Antibody variants against sporulation protein YlmC

The target is sporulation protein YlmC from Bacillota: METRIAELRYKEVISVEDGARYGYVGDMEVDLETGQVKALIVPGRRRFFGLFGREEDKIIPWNAVKRFGEDIILVET

The starting antibody Fv, numbered sequentially along its heavy (H:) and light (L:) chains, is: VH: EVQLVQSGAEVKKPGESLKISCKGSGYTDTHDPIGWVRQMPGKGLEWMGIIVMAIDYIRYSPSFQGQVTISADKSITTAYLQWSSLKASDTAMYYCARTKTQGERGFVDLWGQGTLVTVSS VL: DIVMTQTPLSSPVTLGQPASISCRSSQSLVSFLGYNQLSWLQQRPGQPPRLLIYEASNRYSGVPDRFSGSGAGTDFTLKISRVEAEDVGVYYCMQIVKLPHTFGGGTKVEIK

Predicted complex (target, then binder):
């Protein structure tokens, strides 16, 4: 099954263990030698227009991804 | 009012099949995980497995893998637990429970009333 | 699997006196997002379990303030500051950080 990165950005990442909602995919890490996706990146939130910095990005290893749905990406971390 | 309503008590013989249900009513998001929990008479709680109805994702506890089948009908917000061949040792109370998500956080906040399954000759 | 060890197994308590229940886990209960995903459940006689405390120390809606939770990582405590007759039942800790979810063995609170 194939998808485009733009379609992933409409999907919310949800943990199956505790139901936590990590946020929406903003980026991904790709191994340039193999073309394999290594991780999905959920960008950290900015607070007060960036005055208090930015929360850390959530780096979700590809092997934690369990299922793609229409509206969500289910992970097991 | 949000509730998990389970099907009624069952009295069965060994070897018979059974399918019990857990229906969400009120506001129940099919992305919220639903777990099944066994409580044998006089014993503690045992997690059996989990389903995310919205995407039909199922994970079993290793102790229950191959022993039961978890399924759902998301159009009626109902999860199921079923046995193809009951054993006397399946005699227990069975609960379903919801993990509610609130922001980035989740917690198991809602339990069904339980379904007593009695399996005896 | 994460093993949850609860002590004591039984806690007979005089009405109005405190009770304290310990739960220790074989692994850290800190989730990917950094929360202690330890819950305390109460099961009154003949009733389903109900949530008392989530994330180690957060009291669930409608739970009396005589219930409090504390701890982090692998070591957690539930306290009932003044035990009432309605508090009789079995208390369980539960982790939801890893699948399979696991429970402590339970602690029976009863009036002596």
């Amino acid at each position: 099954m194939e998808t485009r990165i733009a379609e992933l950005r409409y999907k919310e990442v949800i943990s199956v263990e505790d139901g936590a909602r990590y946020g929406y995919v903003g980026d991904m890490e790709v191994d340039l030698e193999t073309g394999q996706v290594k991780a999905l990146i959920v960008p950290g939130r900015r607070r007060f227009f960036g005055l208090f910095g930015r929360e850390e990005d959530k780096i979700i290893p590809w092997n934690a991804v369990k299922r793609f749905g229409e509206d969500i990406i289910l992970v097991e971390t | 009012e949000v509730q998990l309503v389970q099907s009624g008590a069952e009295v069965k013989k060994p070897g018979e099949s059974l399918k019990i249900s857990c229906k969400g009513s009120g506001y129940t998001d099919t992305h919220d995980p639903i777990g099944w929990v066994r409580q044998m008479p006089g014993k503690g709680l045992e997690w059996m497995g989990i389903i995310v109805m919205a995407i039909d994702y199922i994970r079993y506890s290793p102790s229950f893998q191959g022993q039961v089948t978890i399924s759902a009908d998301k159009s009626i917000t109902t999860a199921y637990l079923q046995w193809s061949s009951l054993k006397a040792s399946d005699t227990a109370m069975y609960y379903c429970a919801r993990t509610k998500t609130q922001g980035e956080r989740g917690f198991v906040d809602l339990w069904g009333q339980g379904t007593l399954v009695t399996v005896s000759s | 699997d994460i093993v949850m060890t609860q002590t004591p197994l039984s806690s007979p308590v005089t009405l109005g006196q405190p009770a304290s229940i310990s739960c220790r886990s074989s692994q850290s209960l800190v989730s990917f997002l950094g929360y202690n995903q330890l819950s305390w459940l109460q099961q009154r006689p003949g009733q389903p379990p109900r949530l008392l405390i989530y994330e180690a120390s957060n009291r669930y809606s409608g739970v009396p303030d005589r219930f409090s939770g504390s701890g982090a990582g692998t070591d957690f405590t539930l306290k009932i500051s003044r035990v009432e007759a309605e508090d009789v039942g079995v208390y369980y800790c539960m982790q939801i950080v890893k699948l399979p979810h696991t429970f402590g063995g339970g602690t029976k609170v009863e009036i002596k």

All structures and outcomes here are computed by a model, with nothing measured in an assay.

The first step mutates L:Ile96 to Tyr in CDR-L3, where the isoleucine rests against Asp18 in a loop of the target. The variant scores above the starting design and becomes the template, the best design so far and the base for further mutations. Tyrosine lies against the same aspartate. Its broad ring may cover that residue better, although the unchanged partner leaves the reason uncertain.

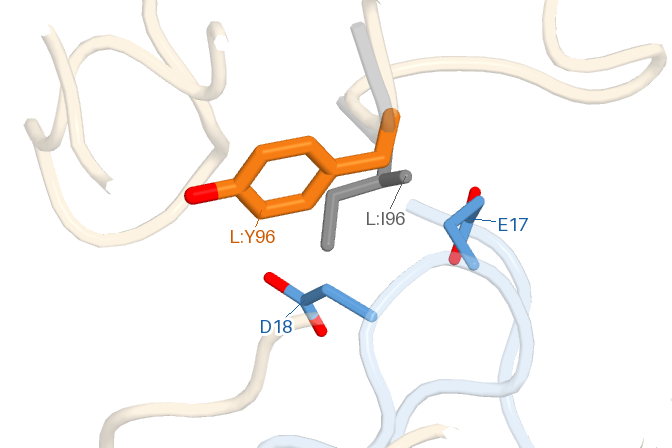
L:Ile96 to Tyr beside target Glu17 and Asp18, with the old side chain in gray, the new one in orange and target residues in blue. Dashes in these pictures mark polar contacts in a single prediction; a bond that most other predictions lack is treated as absent in the text.

The second step takes H:Ile55 to Val in CDR-H2. The isoleucine makes a backbone hydrogen bond to target Arg67 and packs against the strand residues Arg67, Ile72 and Leu74. This mutation is computed to be favorable and joins the template. Valine keeps all those contacts, while elsewhere H:Glu104 is no longer close to the like-charged target Glu55. Valine is branched and hydrophobic like isoleucine but one carbon smaller, so it may fit this patch more comfortably.

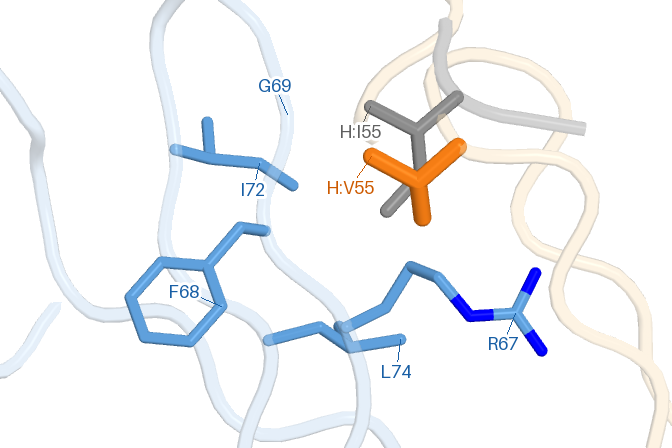
H:Ile55 to Val, with target Arg67, Ile72 and Leu74.

Next comes L:Phe32 to Leu in CDR-L1, replacing a ring that touches target Tyr22, Lys58, Ile60 and Thr77. The variant scores about level with the template, which is retained. Leucine reaches only Tyr22. CDR-H2 loses its backbone hydrogen bonds to target Arg67, while CDR-H3 gains bonds to the target backbone at Asp18 and Gly19, so gains and losses may cancel.

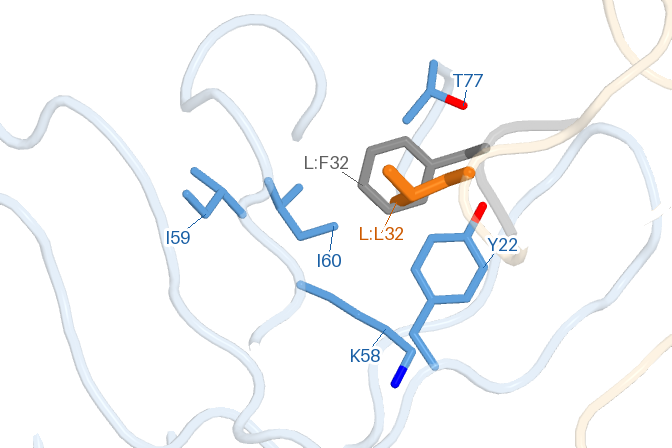
L:Phe32 to Leu, with target Tyr22, Lys58, Ile60 and Thr77.

Step four changes H:Val55 to Gln, at the position that sits on target Arg67, Ile72 and Leu74. By the model, this variant is less likely to bind, and valine stays. Glutamine holds the backbone hydrogen bond and still meets Ile72 and Leu74, but it no longer packs against Arg67. A longer side chain ending in a polar amide is probably a poorer match for this largely hydrophobic surface.

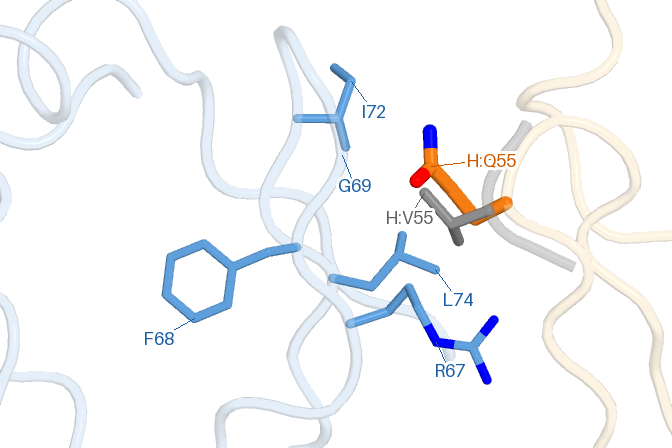
H:Val55 to Gln among target Arg67, Ile72 and Leu74.

In step five, H:Arg59 to Lys alters the CDR-H2 residue that forms a salt bridge with target Glu76. The computed effect is neutral, so the template keeps arginine. Lysine preserves the salt bridge and also packs against Glu76, though the hydrogen bond from H:Tyr57 to that glutamate disappears. Either positive side chain seems able to serve here.

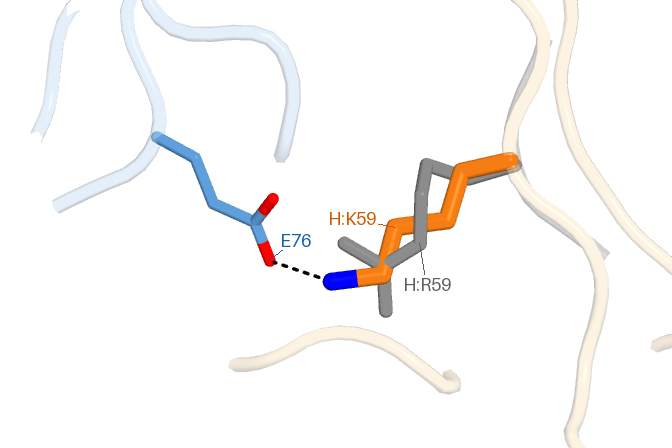
H:Arg59 to Lys, facing target Glu76.

Step six is L:Leu99 to Ile in CDR-L3, where leucine lies against target Val16 and Glu17. The model finds binding about as likely as before, and the template is unchanged. Isoleucine touches the same residues, as is reasonable for an isomer of similar bulk and hydrophobicity.

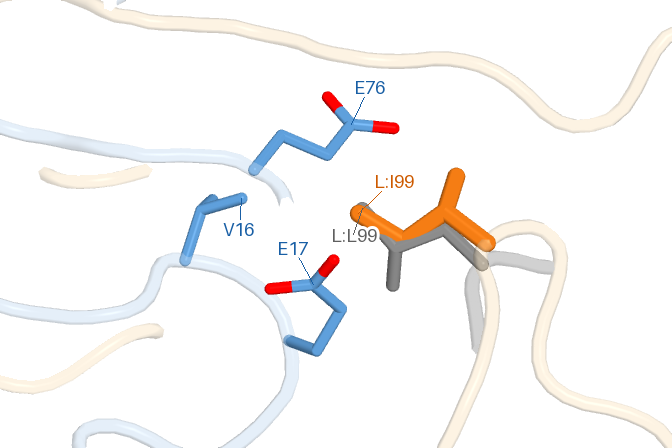
L:Leu99 to Ile, with target Val16, Glu17 and Glu76.

The same leucine, with its contacts to target Val16 and Glu17, is replaced in step seven: L:Leu99 to Trp. This variant scores far below the template and is set aside. Tryptophan loses Val16 and only grazes Glu17, and H:Pro33 comes away from target Gly19. Since leucine and isoleucine fare alike, the likely explanation is that the large, rigid indole cannot settle into a space suited to a medium aliphatic side chain.

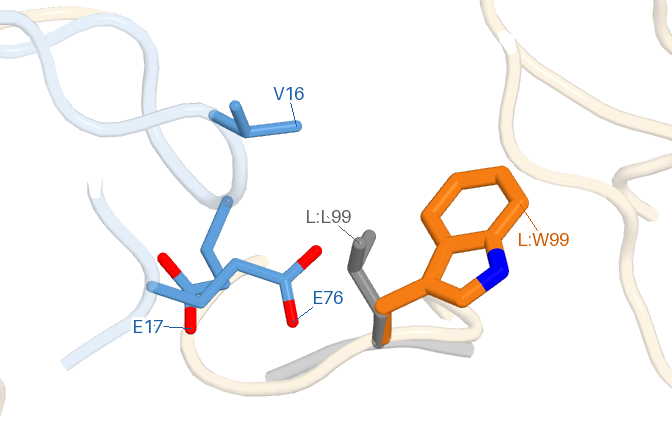
L:Leu99 to Trp, with target Val16, Glu17 and Glu76.

Step eight moves to CDR-H3 with H:Glu104 to Asp. In the template, the backbone of this glutamate hydrogen bonds to the backbone of target Arg21. The mutation is computed to be strongly unfavorable, and glutamate remains. Aspartate lacks that bond and merely brushes target Ala20. H:Thr101 also stops packing against target Gly19, and the CDR-H2 backbone bonds to Arg67 are lost. Because the charge is the same, the shorter side chain or its different backbone preferences may be changing how the loop sits. A chemically conservative mutation need not be structurally conservative.

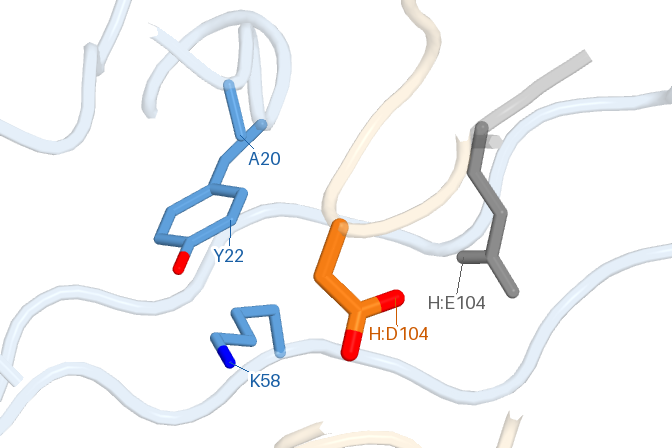
H:Glu104 to Asp near target Ala20, Tyr22 and Lys58, with the old binder laid onto the new pose.

Step nine, L:Phe32 to Lys, puts a charged chain in place of the ring that contacts target Tyr22, Lys58, Ile60 and Thr77. It scores about the same as the template and is not carried forward. Lysine touches only Thr77, and L:Lys98 gives up its hydrogen bond to the backbone of that residue. The broad contact of the phenylalanine apparently contributes less than its size suggests.

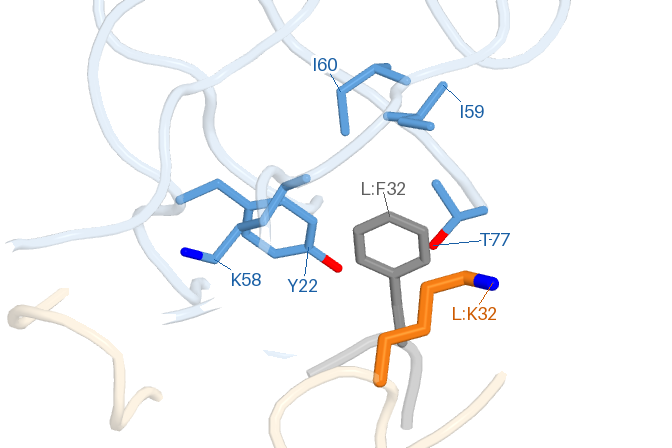
L:Phe32 to Lys beside target Tyr22, Lys58, Ile60 and Thr77.

In step ten the mutation is H:Thr101 to Asp, at a CDR-H3 residue nestled against target Gly19 and Arg21. By the model, the variant is far less likely to bind, and the template stands. The antibody cannot be placed on the target with confidence, so there are no new contacts to interpret. One possibility is that an added negative charge is poorly tolerated near target Asp18, despite the neighboring arginine. The loss of threonine's packing could also matter.

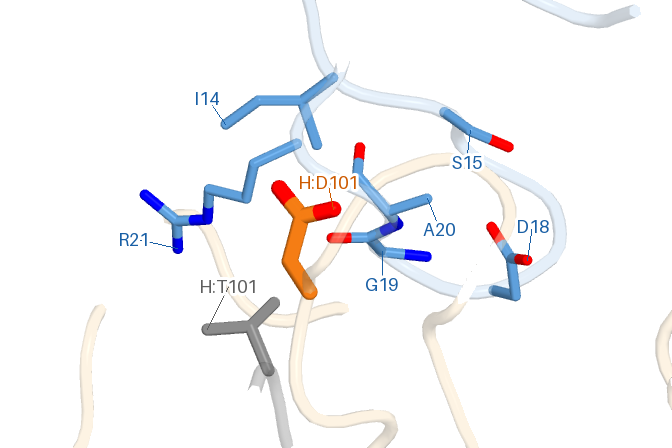
H:Thr101 to Asp near target Asp18, Gly19 and Arg21, with the variant laid onto the earlier design's pose.

Step eleven reverses a charge in CDR-H2 with H:Asp56 to Lys. The aspartate meets the target through a backbone hydrogen bond to Arg67. The change is computed to make little difference, leaving the template as it is. Lysine makes the same bond, and a contact through the backbone plausibly explains why the charge matters so little.

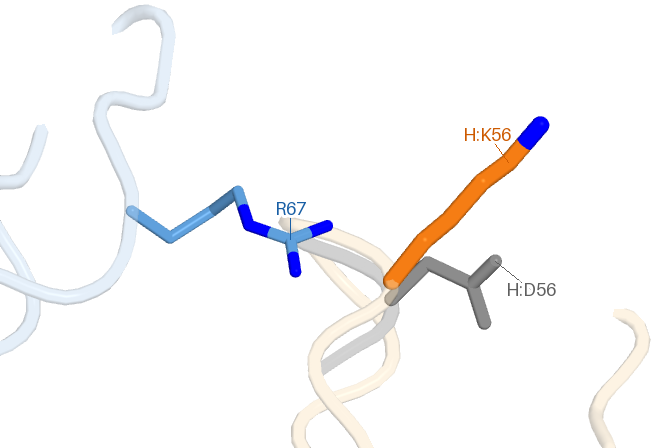
H:Asp56 to Lys, next to target Arg67.

Step twelve makes H:Val55 to Tyr, where valine packs against target Arg67, Ile72 and Leu74. The result scores far below the template, so valine is kept. Tyrosine retains the backbone bond and the contacts with Arg67 and Ile72, but it touches Gly69 in place of Leu74. Farther off, target Arg21 loses both its salt bridge with H:Asp29 and its backbone bond with H:Glu104. The bulky ring probably shifts the heavy chain, in keeping with a site that prefers valine to each larger residue tried.

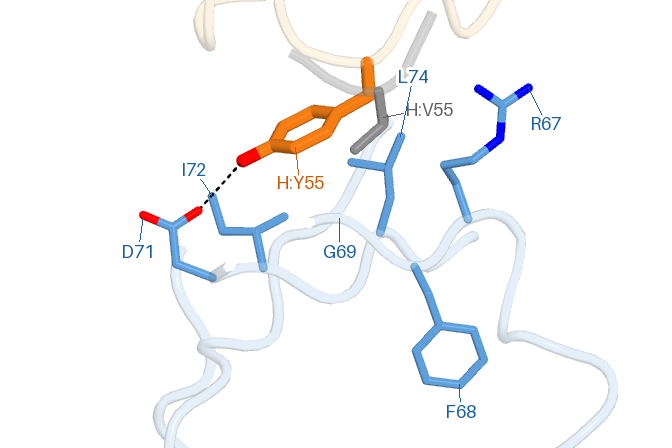
H:Val55 to Tyr among target Arg67, Gly69, Ile72 and Leu74.

Step thirteen, L:Val97 to Arg, concerns a CDR-L3 residue that only skims target Glu17. Predicted binding is essentially unchanged, and the mutation is not adopted. Arginine reaches the backbone of target Thr77 with a hydrogen bond, while H:Tyr57 loses its bond to target Glu76. The exchange may be roughly even.

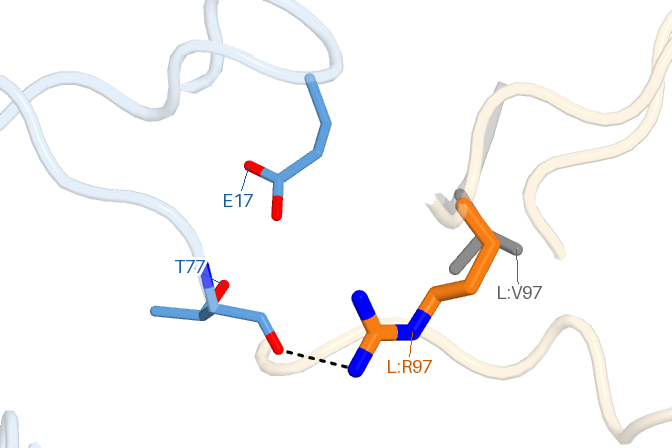
L:Val97 to Arg, with target Glu17 and Thr77.

Step fourteen is L:Phe32 to Thr, which swaps the ring lying on target Tyr22, Lys58, Ile60 and Thr77 for a small polar group. The variant scores on a par with the template, and phenylalanine stays. Threonine trades the packing for a hydrogen bond to Tyr22. With leucine, lysine and threonine all tolerated, this position appears to ask little of its side chain.

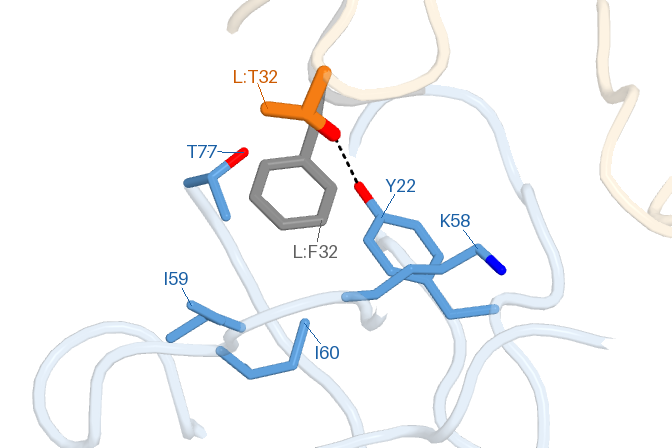
L:Phe32 to Thr near target Tyr22, Lys58, Ile60 and Thr77.

Step fifteen changes L:Gln37 to Lys in CDR-L1. In the template, the glutamine makes only marginal contact with target Asp18. The mutation is computed to be favorable, and the variant becomes the template. Lysine packs against Asp18 and forms a salt bridge with it, while H:Gly103 and H:Phe107 gain backbone hydrogen bonds to target Arg21 and Asp18, respectively. Against this, the CDR-H2 backbone bonds to target Arg67 are lost, H:Pro33 leaves Gly19, and H:Glu104 again approaches Glu55. Pairing the aspartate with a positive charge, along with the new backbone bonds, likely outweighs these changes.

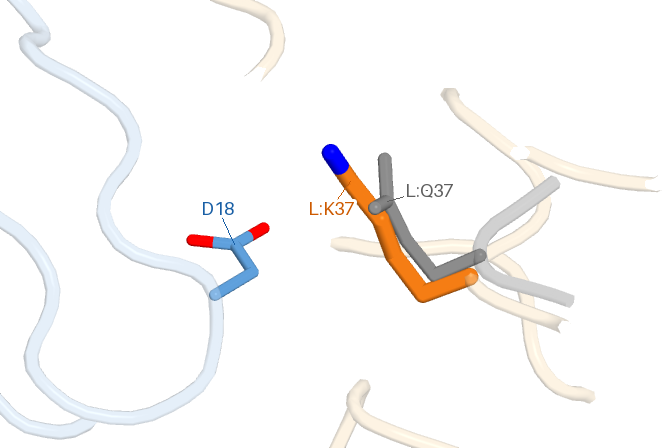
L:Gln37 to Lys, facing target Asp18.

The best design overall combines L:Ile96 to Tyr, H:Ile55 to Val and L:Gln37 to Lys. It scores far above the starting design, and its interface is predicted with confidence.

Its sequence is: VH: EVQLVQSGAEVKKPGESLKISCKGSGYTDTHDPIGWVRQMPGKGLEWMGIIVMAVDYIRYSPSFQGQVTISADKSITTAYLQWSSLKASDTAMYYCARTKTQGERGFVDLWGQGTLVTVSS VL: DIVMTQTPLSSPVTLGQPASISCRSSQSLVSFLGYNKLSWLQQRPGQPPRLLIYEASNRYSGVPDRFSGSGAGTDFTLKISRVEAEDVGVYYCMQYVKLPHTFGGGTKVEIK

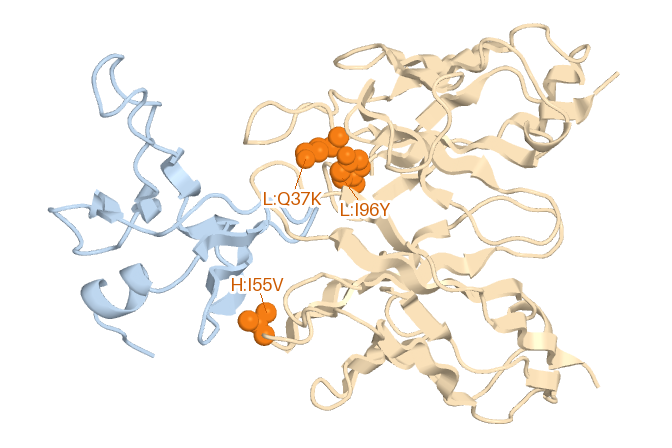
The whole final complex, with the target in pale blue, the binder in pale orange and the side chains that differ from the start as orange spheres.

The predictions favor a binder that closely fits the target loop from Val16 to Arg21. Target Asp18 is best met by a positive lysine at L:37 and an aromatic tyrosine at L:96, while Val16 and Glu17 suit a medium aliphatic residue, leucine or isoleucine, at L:99. On the target strands, the patch of Arg67, Ile72 and Leu74 prefers a small hydrophobic valine at H:55. Target Glu76 pairs with either arginine or lysine at H:59. The packing of H:Tyr57 and the salt bridge from H:Asp29 to target Arg21 also belong to the modelled interface, though neither position is mutated here.

By the model, the things to avoid are large aromatic rings at H:55 and L:99, a longer polar chain at H:55, and aspartate in place of H:Thr101 or H:Glu104. Positions L:32, L:97 and H:56 accept quite different side chains with little predicted gain or loss.